# Editing a nanobody against PilT

The target was the twitching motility protein PilT from *Parazoarcus communis*.

Target sequence: MNSMTTVCVDTNIWVYALTRPTSGDPSRHERAQQAIQATESVLITPQIINELGFVLRRKQGWQDAELRPFIEQLQSDCRLHIPSAQWHLLALDLRNAHRLAYWDSLIVAAAIEAGCDTLLSEDMHDGHTLPGIRILNPLV

Starting nanobody, numbered sequentially along the chain: QVQLQESGGGLVQPGGSLRLSCAASGSASNFLVMGWYRQPPGKQREWVATIFLGGDADYADSVKGRFAISRDNAKNTVYLQMNDLKPEDTAVYYCNAWLILDLSWGQGTQVTVSS

Co-folded model of the target and the binder:
Amino acid sequence: MNSMTTVCVDTNIWVYALTRPTSGDPSRHERAQQAIQATESVLITPQIINELGFVLRRKQGWQDAELRPFIEQLQSDCRLHIPSAQWHLLALDLRNAHRLAYWDSLIVAAAIEAGCDTLLSEDMHDGHTLPGIRILNPLV
Amino acid sequence: QVQLQESGGGLVQPGGSLRLSCAASGSASNFLVMGWYRQPPGKQREWVATIFLGGDADYADSVKGRFAISRDNAKNTVYLQMNDLKPEDTAVYYCNAWLILDLSWGQGTQVTVSS
């Protein structure tokens, strides 16, 4: 095959898959898990790992004993993309062209740079197509 | 490839207890989310309980207060302690474990609650 379908999974989708629902629709946890495991190739970035570490520690009380094996699993099962020197400039171009929030533009820019077909996110423009990537909310 | 194997099923009288175990074989070191499901005779599989890596658990209403899920990360094993068993708890019990790109299922263990 010439290429593999690669999906970037935004931090909020990971958090739904990894943590107990506090309120609302309990099936969101299962939908997040299913969306991730159905993916042929999952992209992660240092930004996503950093955001997960922050959220899981602060809101879920995870310690290094839980974080270490989780990060090891991510690195084993996912494709880690280290953004290039052009990352922030691409993000600013996307932000201006498409009205993205600043932190979202960085995630989208990294995903485009890595050749992802799809970005899974709850917080972005569901179903919106940007140049080279589709944003999809798997929770609806 | 990770394989899951349930054990601990059997025949028990109403009001009795059983402890199910589900152990991983293969090389998986860390399950992120694990769960128990059951399939009653002639019915669809239904969710029973979930345990998350941080230790939080969630339960179906029909088993709250009677069942307890737990995990031993060192052994890659999840347990279901079932107390005050009722005839309607009769089912094949399946475990599953989520490993990012894989959702693995066990083969099932029969629990029969009958006098």

All structures and effects described here were computed, and none was measured.

## Trial 1: S29->H + N30->V

S29->H + N30->V was predicted to strengthen binding. In the binder's CDR1, N30 had made no steady contact, whereas valine rested against the target's P69. Histidine at 29 only grazed the target's Q73, as serine had. The new nonpolar contact was a plausible source of the gain, though neither edit was tested alone. Both entered the working design.

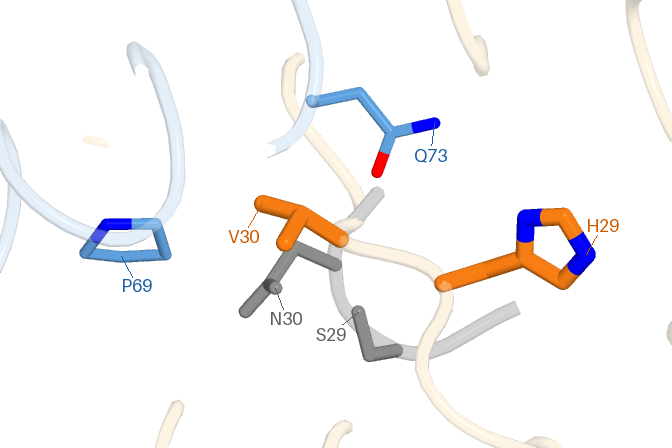
S29->H and N30->V near the target's P69 and Q73, with old side chains in gray, new ones in orange and target residues in blue. Throughout, dashed lines are the polar contacts of just the one model drawn; the text goes by what most predictions agree on, which may be fewer bonds.

## Trial 2: F52->Y + G54->N + D58->N

Predicted affinity increased with F52->Y + G54->N + D58->N, all in CDR2. Tyrosine kept phenylalanine's contacts with the target's L18, T19, R20 and H29, and added a hydrogen bond to that histidine. Where glycine had hardly reached the target, N54 met its W62 and hydrogen-bonded to its Q60 backbone. Position 58 stayed against the target's R20. The added polar bonds may have outweighed a lost contact between binder I100 and target D77. All three edits were kept.

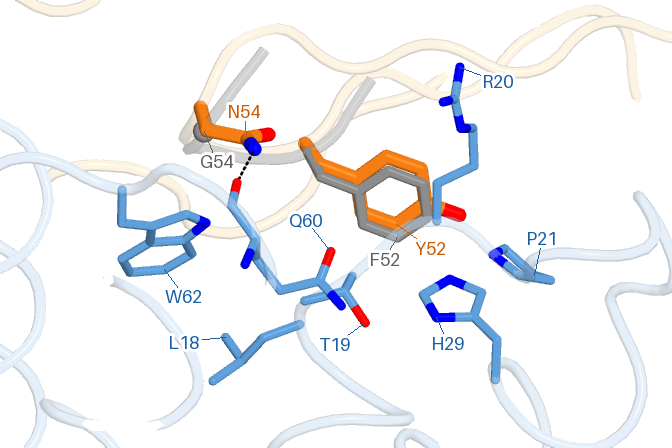
F52->Y and G54->N with target residues including L18, R20, H29, Q60 and W62.

## Trial 3: V33->T

V33->T was predicted to stabilize the complex. This CDR1 valine had only brushed the target's A17, L18, H29 and Q33. Threonine, similar in shape but carrying a hydroxyl, hydrogen-bonded to that glutamine, which likely suited it better.

Elsewhere, the binder's framework Y37 gained a hydrogen bond to target E30, its W47 met target P26, and its D56 formed a salt bridge with target R20. Binder Y52 lost its hydrogen bond to target H29. The threonine was carried forward.

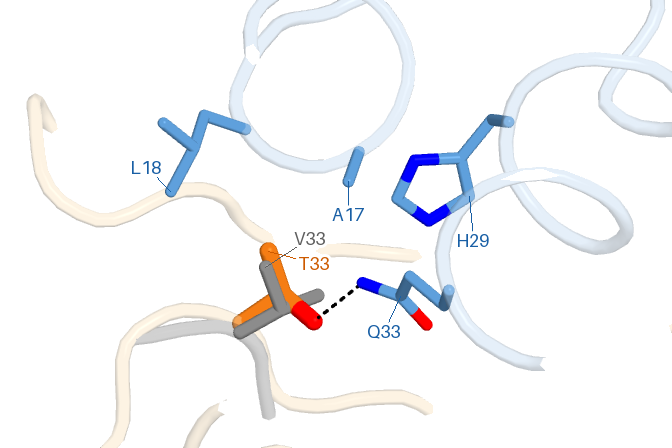
V33->T beside the target's A17, L18, H29 and Q33.

## Trial 4: N54->W + L101->M

The predicted effect of N54->W + L101->M was strongly negative. No reliable bound arrangement emerged, leaving the cause uncertain. Tryptophan replaced the small amide that had bonded to the target's Q60 backbone, and methionine replaced a CDR3 leucine lying against the target's D77. Neither was kept.

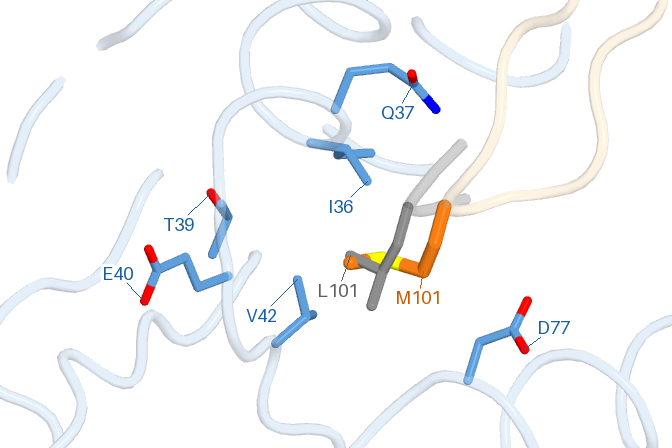
L101->M near the target's I36, Q37, V42 and D77.

## Trial 5: N54->H + L103->F

N54->H + L103->F was predicted to weaken binding sharply. Histidine retained the target's Q60 backbone and W62 as partners and added hydrogen bonds to its G61 backbone and E66. In CDR3, phenylalanine touched target Q37 as leucine had. However, the binder's H29, Y37 and W47 lost their links to the target's Q73, E30 and P26, respectively. The local gains may have come at the expense of the overall fit, and both edits were dropped.

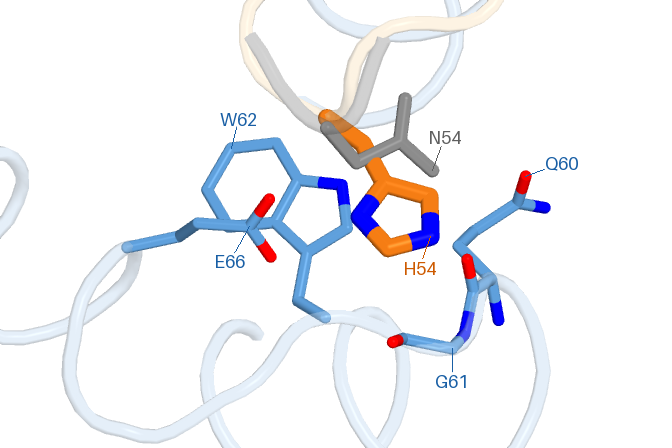
N54->H among the target's Q60, G61, W62 and E66.

## Trial 6: I100->F + L101->H

With I100->F + L101->H, predicted affinity fell steeply. The binder's I100 had nestled among the target's W14, Q73, L74, D77 and C78, with a backbone hydrogen bond to its Q37. Phenylalanine lost that bond and the C78 contact, perhaps because a rigid ring fitted less well. Histidine left target D77 to bond with the target's T39 backbone, and the binder's D56 lost its salt bridge. The working design stayed as it was.

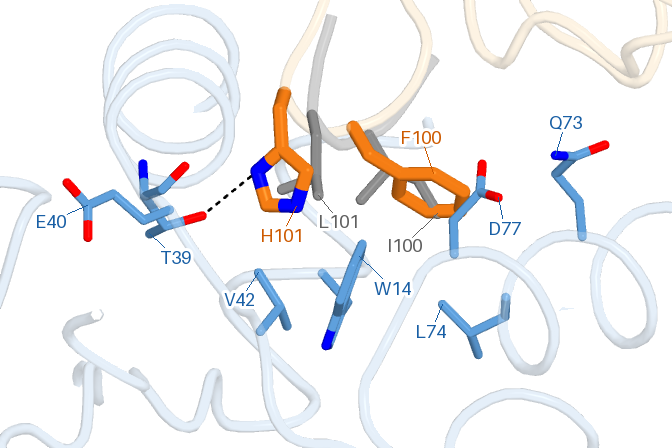
I100->F and L101->H with target residues including W14, T39, Q73, L74 and D77.

## Trial 7: A57->T + W98->F

A57->T + W98->F had a positive predicted effect. In CDR2, threonine preserved alanine's backbone hydrogen bond to the target's R20. In CDR3, phenylalanine kept tryptophan's contacts with the target's A17, Q33 and I36, gave up L18 and reached Q37.

The binder's L99 and I100 gained backbone hydrogen bonds to target Q37, and its L32 met target Q73. The smaller ring may have let the loop settle closer, but the credit belonged to the pair. Both joined the working design.

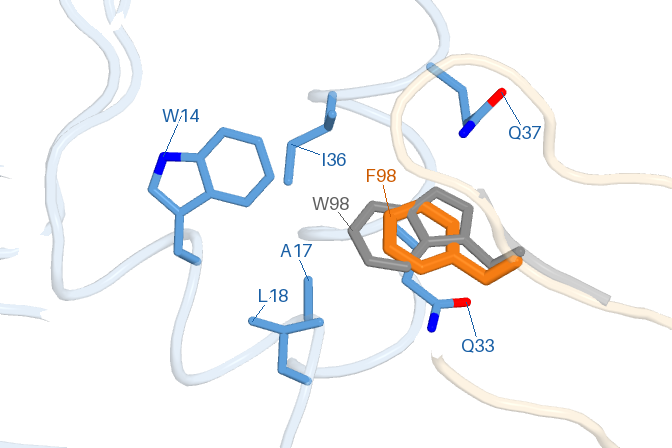
W98->F near the target's A17, L18, Q33, I36 and Q37.

## Trial 8: L101->G

L101->G left predicted affinity essentially unchanged. Glycine gave up the contact with target D77 and only skimmed target Q37, while binder I100 lost its backbone bond to that glutamine. The leucine side chain apparently contributed little, as might be expected of a hydrocarbon beside a carboxylate. With nothing gained, leucine stayed.

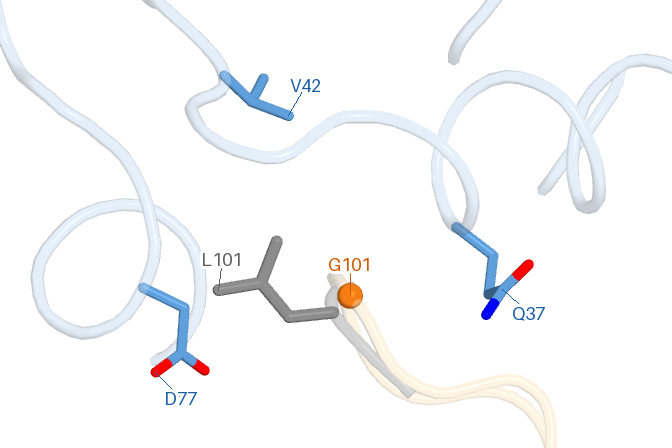
L101->G beside the target's Q37, V42 and D77.

## Trial 9: N58->Y + L103->Y

N58->Y + L103->Y was predicted to destabilize the complex substantially. The binder's N58 had touched the target's R20 and G24, hydrogen-bonding to the G24 backbone. Tyrosine lay against R20 and P21 without that bond. At binder position 103, contact with target Q37 survived but the backbone bond did not. The framework also lost its hold on the target's E30 and P26, suggesting that the bulkier rings shifted the nanobody. Both were discarded.

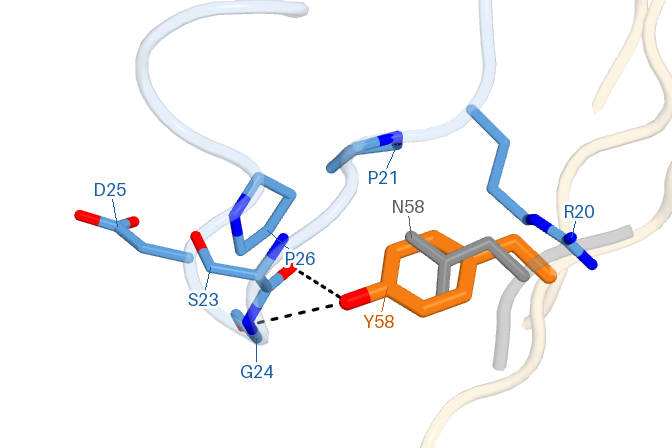
N58->Y along the target's R20, P21, G24 and P26.

## Trial 10: D56->Q + N58->D

Predicted affinity decreased markedly with D56->Q + N58->D. Neutral glutamine could not maintain the salt bridge to target R20 and was left with glancing contacts. Aspartate at 58 still touched the arginine but lost target G24, plausibly because it lacks asparagine's hydrogen-bond donor. Moving the negative charge along CDR2 thus did not replace the bridge, and binder F98 and L99 also lost links to target Q37. The pair was not adopted.

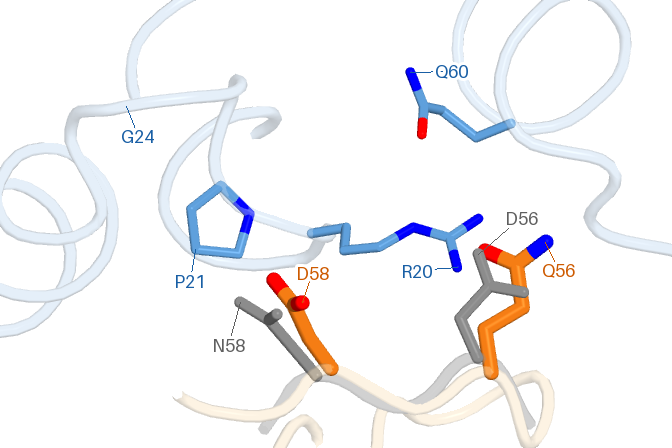
D56->Q and N58->D near the target's R20, P21, G24 and Q60.

## Trial 11: L53->P + L99->F

L53->P + L99->F was predicted to weaken binding greatly. Leucine at CDR2 position 53 had spanned the target's W62 and E66, but the shorter proline reached only W62. In CDR3, L99 had touched target Q73 and bonded through its backbone to target Q37, whereas phenylalanine found no lasting partner. Its neighbors F98 and I100 also lost Q37 while picking up nonpolar contacts, suggesting an unfavorable shift of the loop. Both leucines were retained.

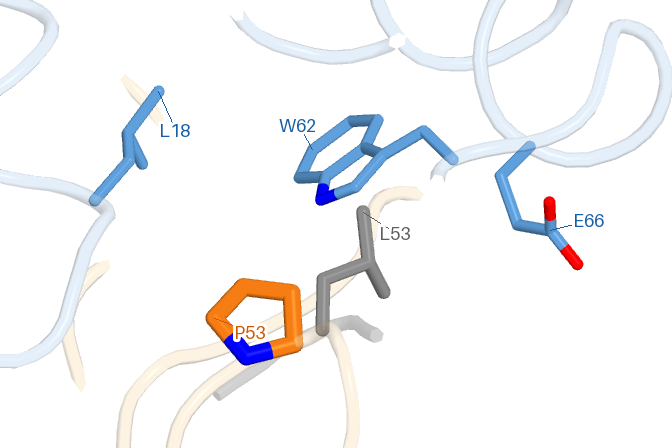
L53->P beside the target's L18, W62 and E66.

## Trial 12: F98->S + L101->N

For F98->S + L101->N, the predicted effect was heavily negative. Serine hydrogen-bonded to the target's Q33 but gave up the ring's packing against its A17, Q33, I36 and Q37. Asparagine made little contact, and binder I100 and L103 lost their backbone bonds to target Q37. Since glycine had been tolerated at 101, losing the ring seemed the likelier cause. Neither edit was carried forward.

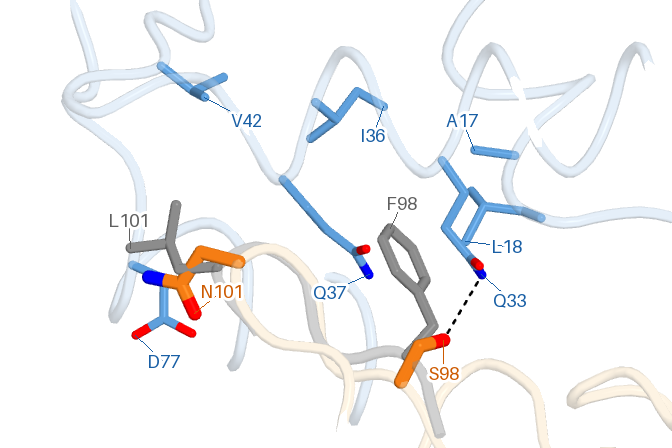
F98->S and L101->N with target residues including A17, Q33, I36, Q37 and D77.

## Trial 13: N58->K + L99->F + D102->E

N58->K + L99->F + D102->E was predicted to destabilize the complex severely. The binder could not be placed with confidence, so any explanation was tentative. Lysine would put a positive charge near the target's R20, and the two CDR3 edits altered residues whose backbones had bonded to its Q37. All three were dropped.

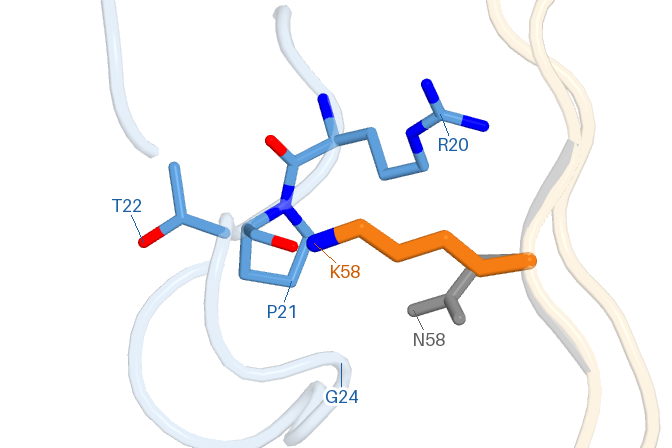
N58->K near the target's R20, P21, T22 and G24, with the variant laid onto the earlier design's pose.

## Trial 14: Y52->T + L103->S

Y52->T + L103->S brought a large drop in predicted affinity. The binder's Y52 had covered the target's L18, T19, R20 and H29, and its L103 had leaned on target Q37. Smaller polar side chains probably could not cover those surfaces, although the modelled complex was too uncertain to show this. The working design was unchanged.

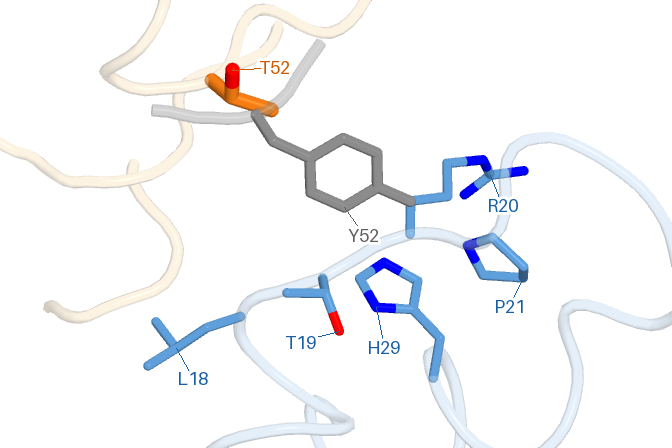
Y52->T near the target's L18, T19, R20 and H29.

## Trial 15: H29->T + N58->Y + I100->V

The binder edits H29->T + N58->Y + I100->V were predicted to weaken binding considerably, with no dependable binding position. They shortened a side chain touching target Q73, removed the amide beside target G24, and trimmed a carbon from the residue lodged against target W14 and L74. Their separate effects could not be resolved, and none was kept.

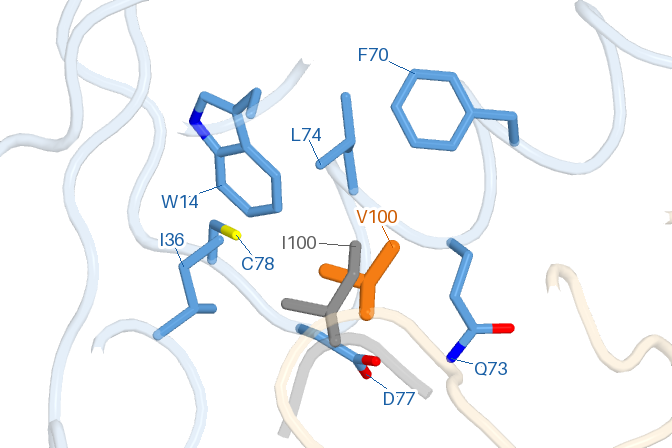
I100->V among target residues including W14, Q73, L74 and C78.

## Trial 16: T33->P + L53->Y + F98->V

A strongly negative predicted effect followed T33->P + L53->Y + F98->V. Proline removed the hydroxyl available to target Q33, valine removed the ring against target A17 and I36, and tyrosine added bulk near target W62. Any of these might have mattered, but the model gave no trustworthy arrangement to inspect. All were set aside.

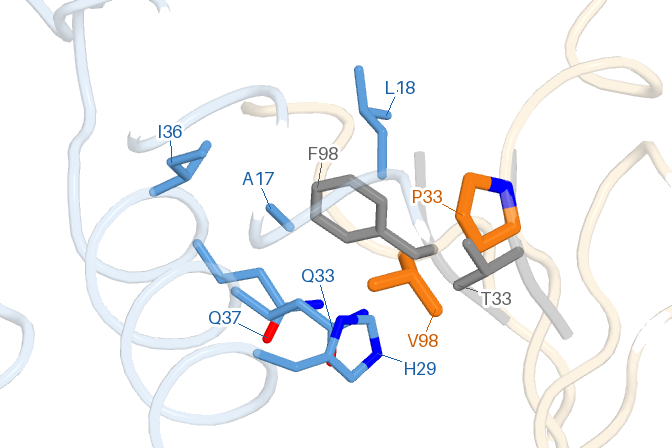
T33->P and F98->V near the target's A17, H29, Q33, I36 and Q37.

## Trial 17: D56->F + I100->F + L101->F

Predicted affinity declined sharply with D56->F + I100->F + L101->F. F56 touched the target's R20 but could not form a salt bridge. F100 reached the target's F70 while again losing its C78 and the backbone bond to its Q37. F101 spread across the target's I36, V42, D77 and C78. The added nonpolar contact apparently did not repay the lost polar bonds, which included one from binder V30 to target Q73. None of the edits was retained.

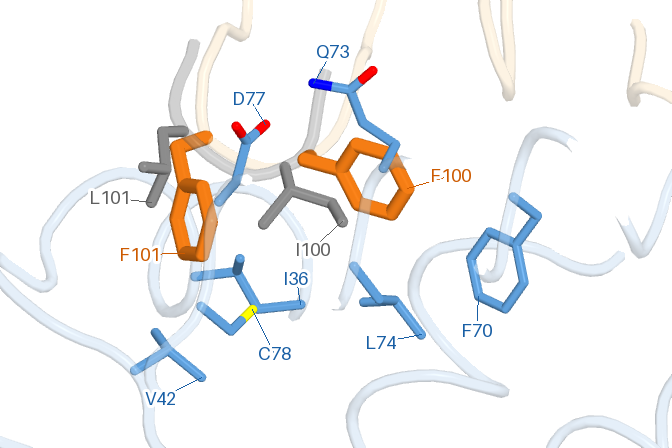
I100->F and L101->F with target residues including I36, V42, F70, L74 and C78.

## Trial 18: Y52->K + L53->M

Y52->K + L53->M was predicted to destabilize the complex greatly. Lysine replaced an aromatic ring with a positive charge beside target R20, a plausible source of repulsion. Methionine replaced the branched leucine against target W62 and E66. Without a credible bound structure, the cause remained open, and both edits were dropped.

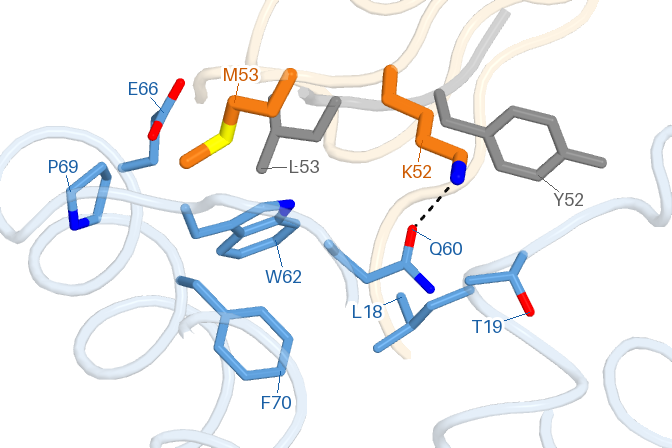
Y52->K and L53->M near the target's L18, T19, W62 and E66.

## The final design

The best design came from trial 7 and carried S29->H + N30->V + V33->T + F52->Y + G54->N + A57->T + D58->N + W98->F. It was predicted to bind far more strongly than the starting nanobody, with a confidently modelled interface.

Final sequence: QVQLQESGGGLVQPGGSLRLSCAASGSAHVFLTMGWYRQPPGKQREWVATIYLNGDTNYADSVKGRFAISRDNAKNTVYLQMNDLKPEDTAVYYCNAFLILDLSWGQGTQVTVSS

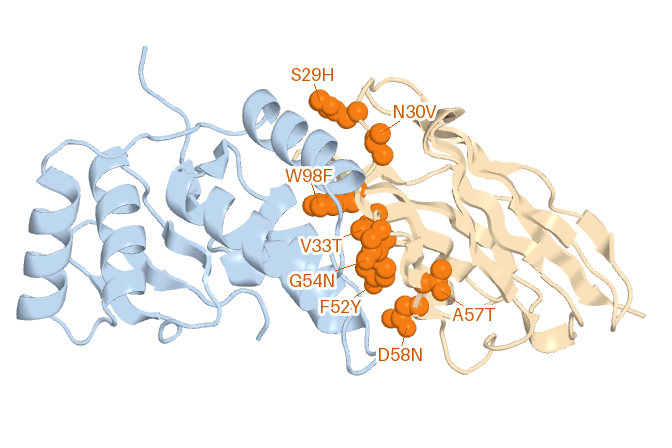
The whole final complex, with the target in pale blue, the binder in pale orange and side chains that differ from the start as orange spheres.

## What this target wants from a binder

The predictions favored snug, moderately sized side chains supported by well-placed polar bonds. Most edits came in groups, so most single-position preferences were inferences.

In CDR1, the clearest preference was threonine at 33, offering a hydroxyl to the target's Q33. Nonpolar V30 and L32 covered the target's P69, L18 and F70, while H29 of the binder met target Q73.

In CDR2, the predictions favored an aromatic ring at 52 over the target's L18 to R20, and leucine at 53 against its W62. Asparagines at 54 and 58 reached the target's backbone at Q60 and G24, and an acidic residue at 56 paired with its R20.

In CDR3, they favored phenylalanine at 98 against the target's A17 and I36, and isoleucine at 100 against its W14 and L74. Leucines at 99 and 103 belonged to a stretch of backbone bonded to target Q37. The side chain at 101 appeared dispensable.

The changes to avoid, on these predictions, were removing the rings at binder positions 52 or 98, adding rings at 54, 58, 99, 100 or 103, neutralizing D56, and placing positive charge near target R20. Extra local contacts tended not to pay when they cost the bonds to target Q37 or the hold of framework Y37 and W47 on the target's E30 and P26.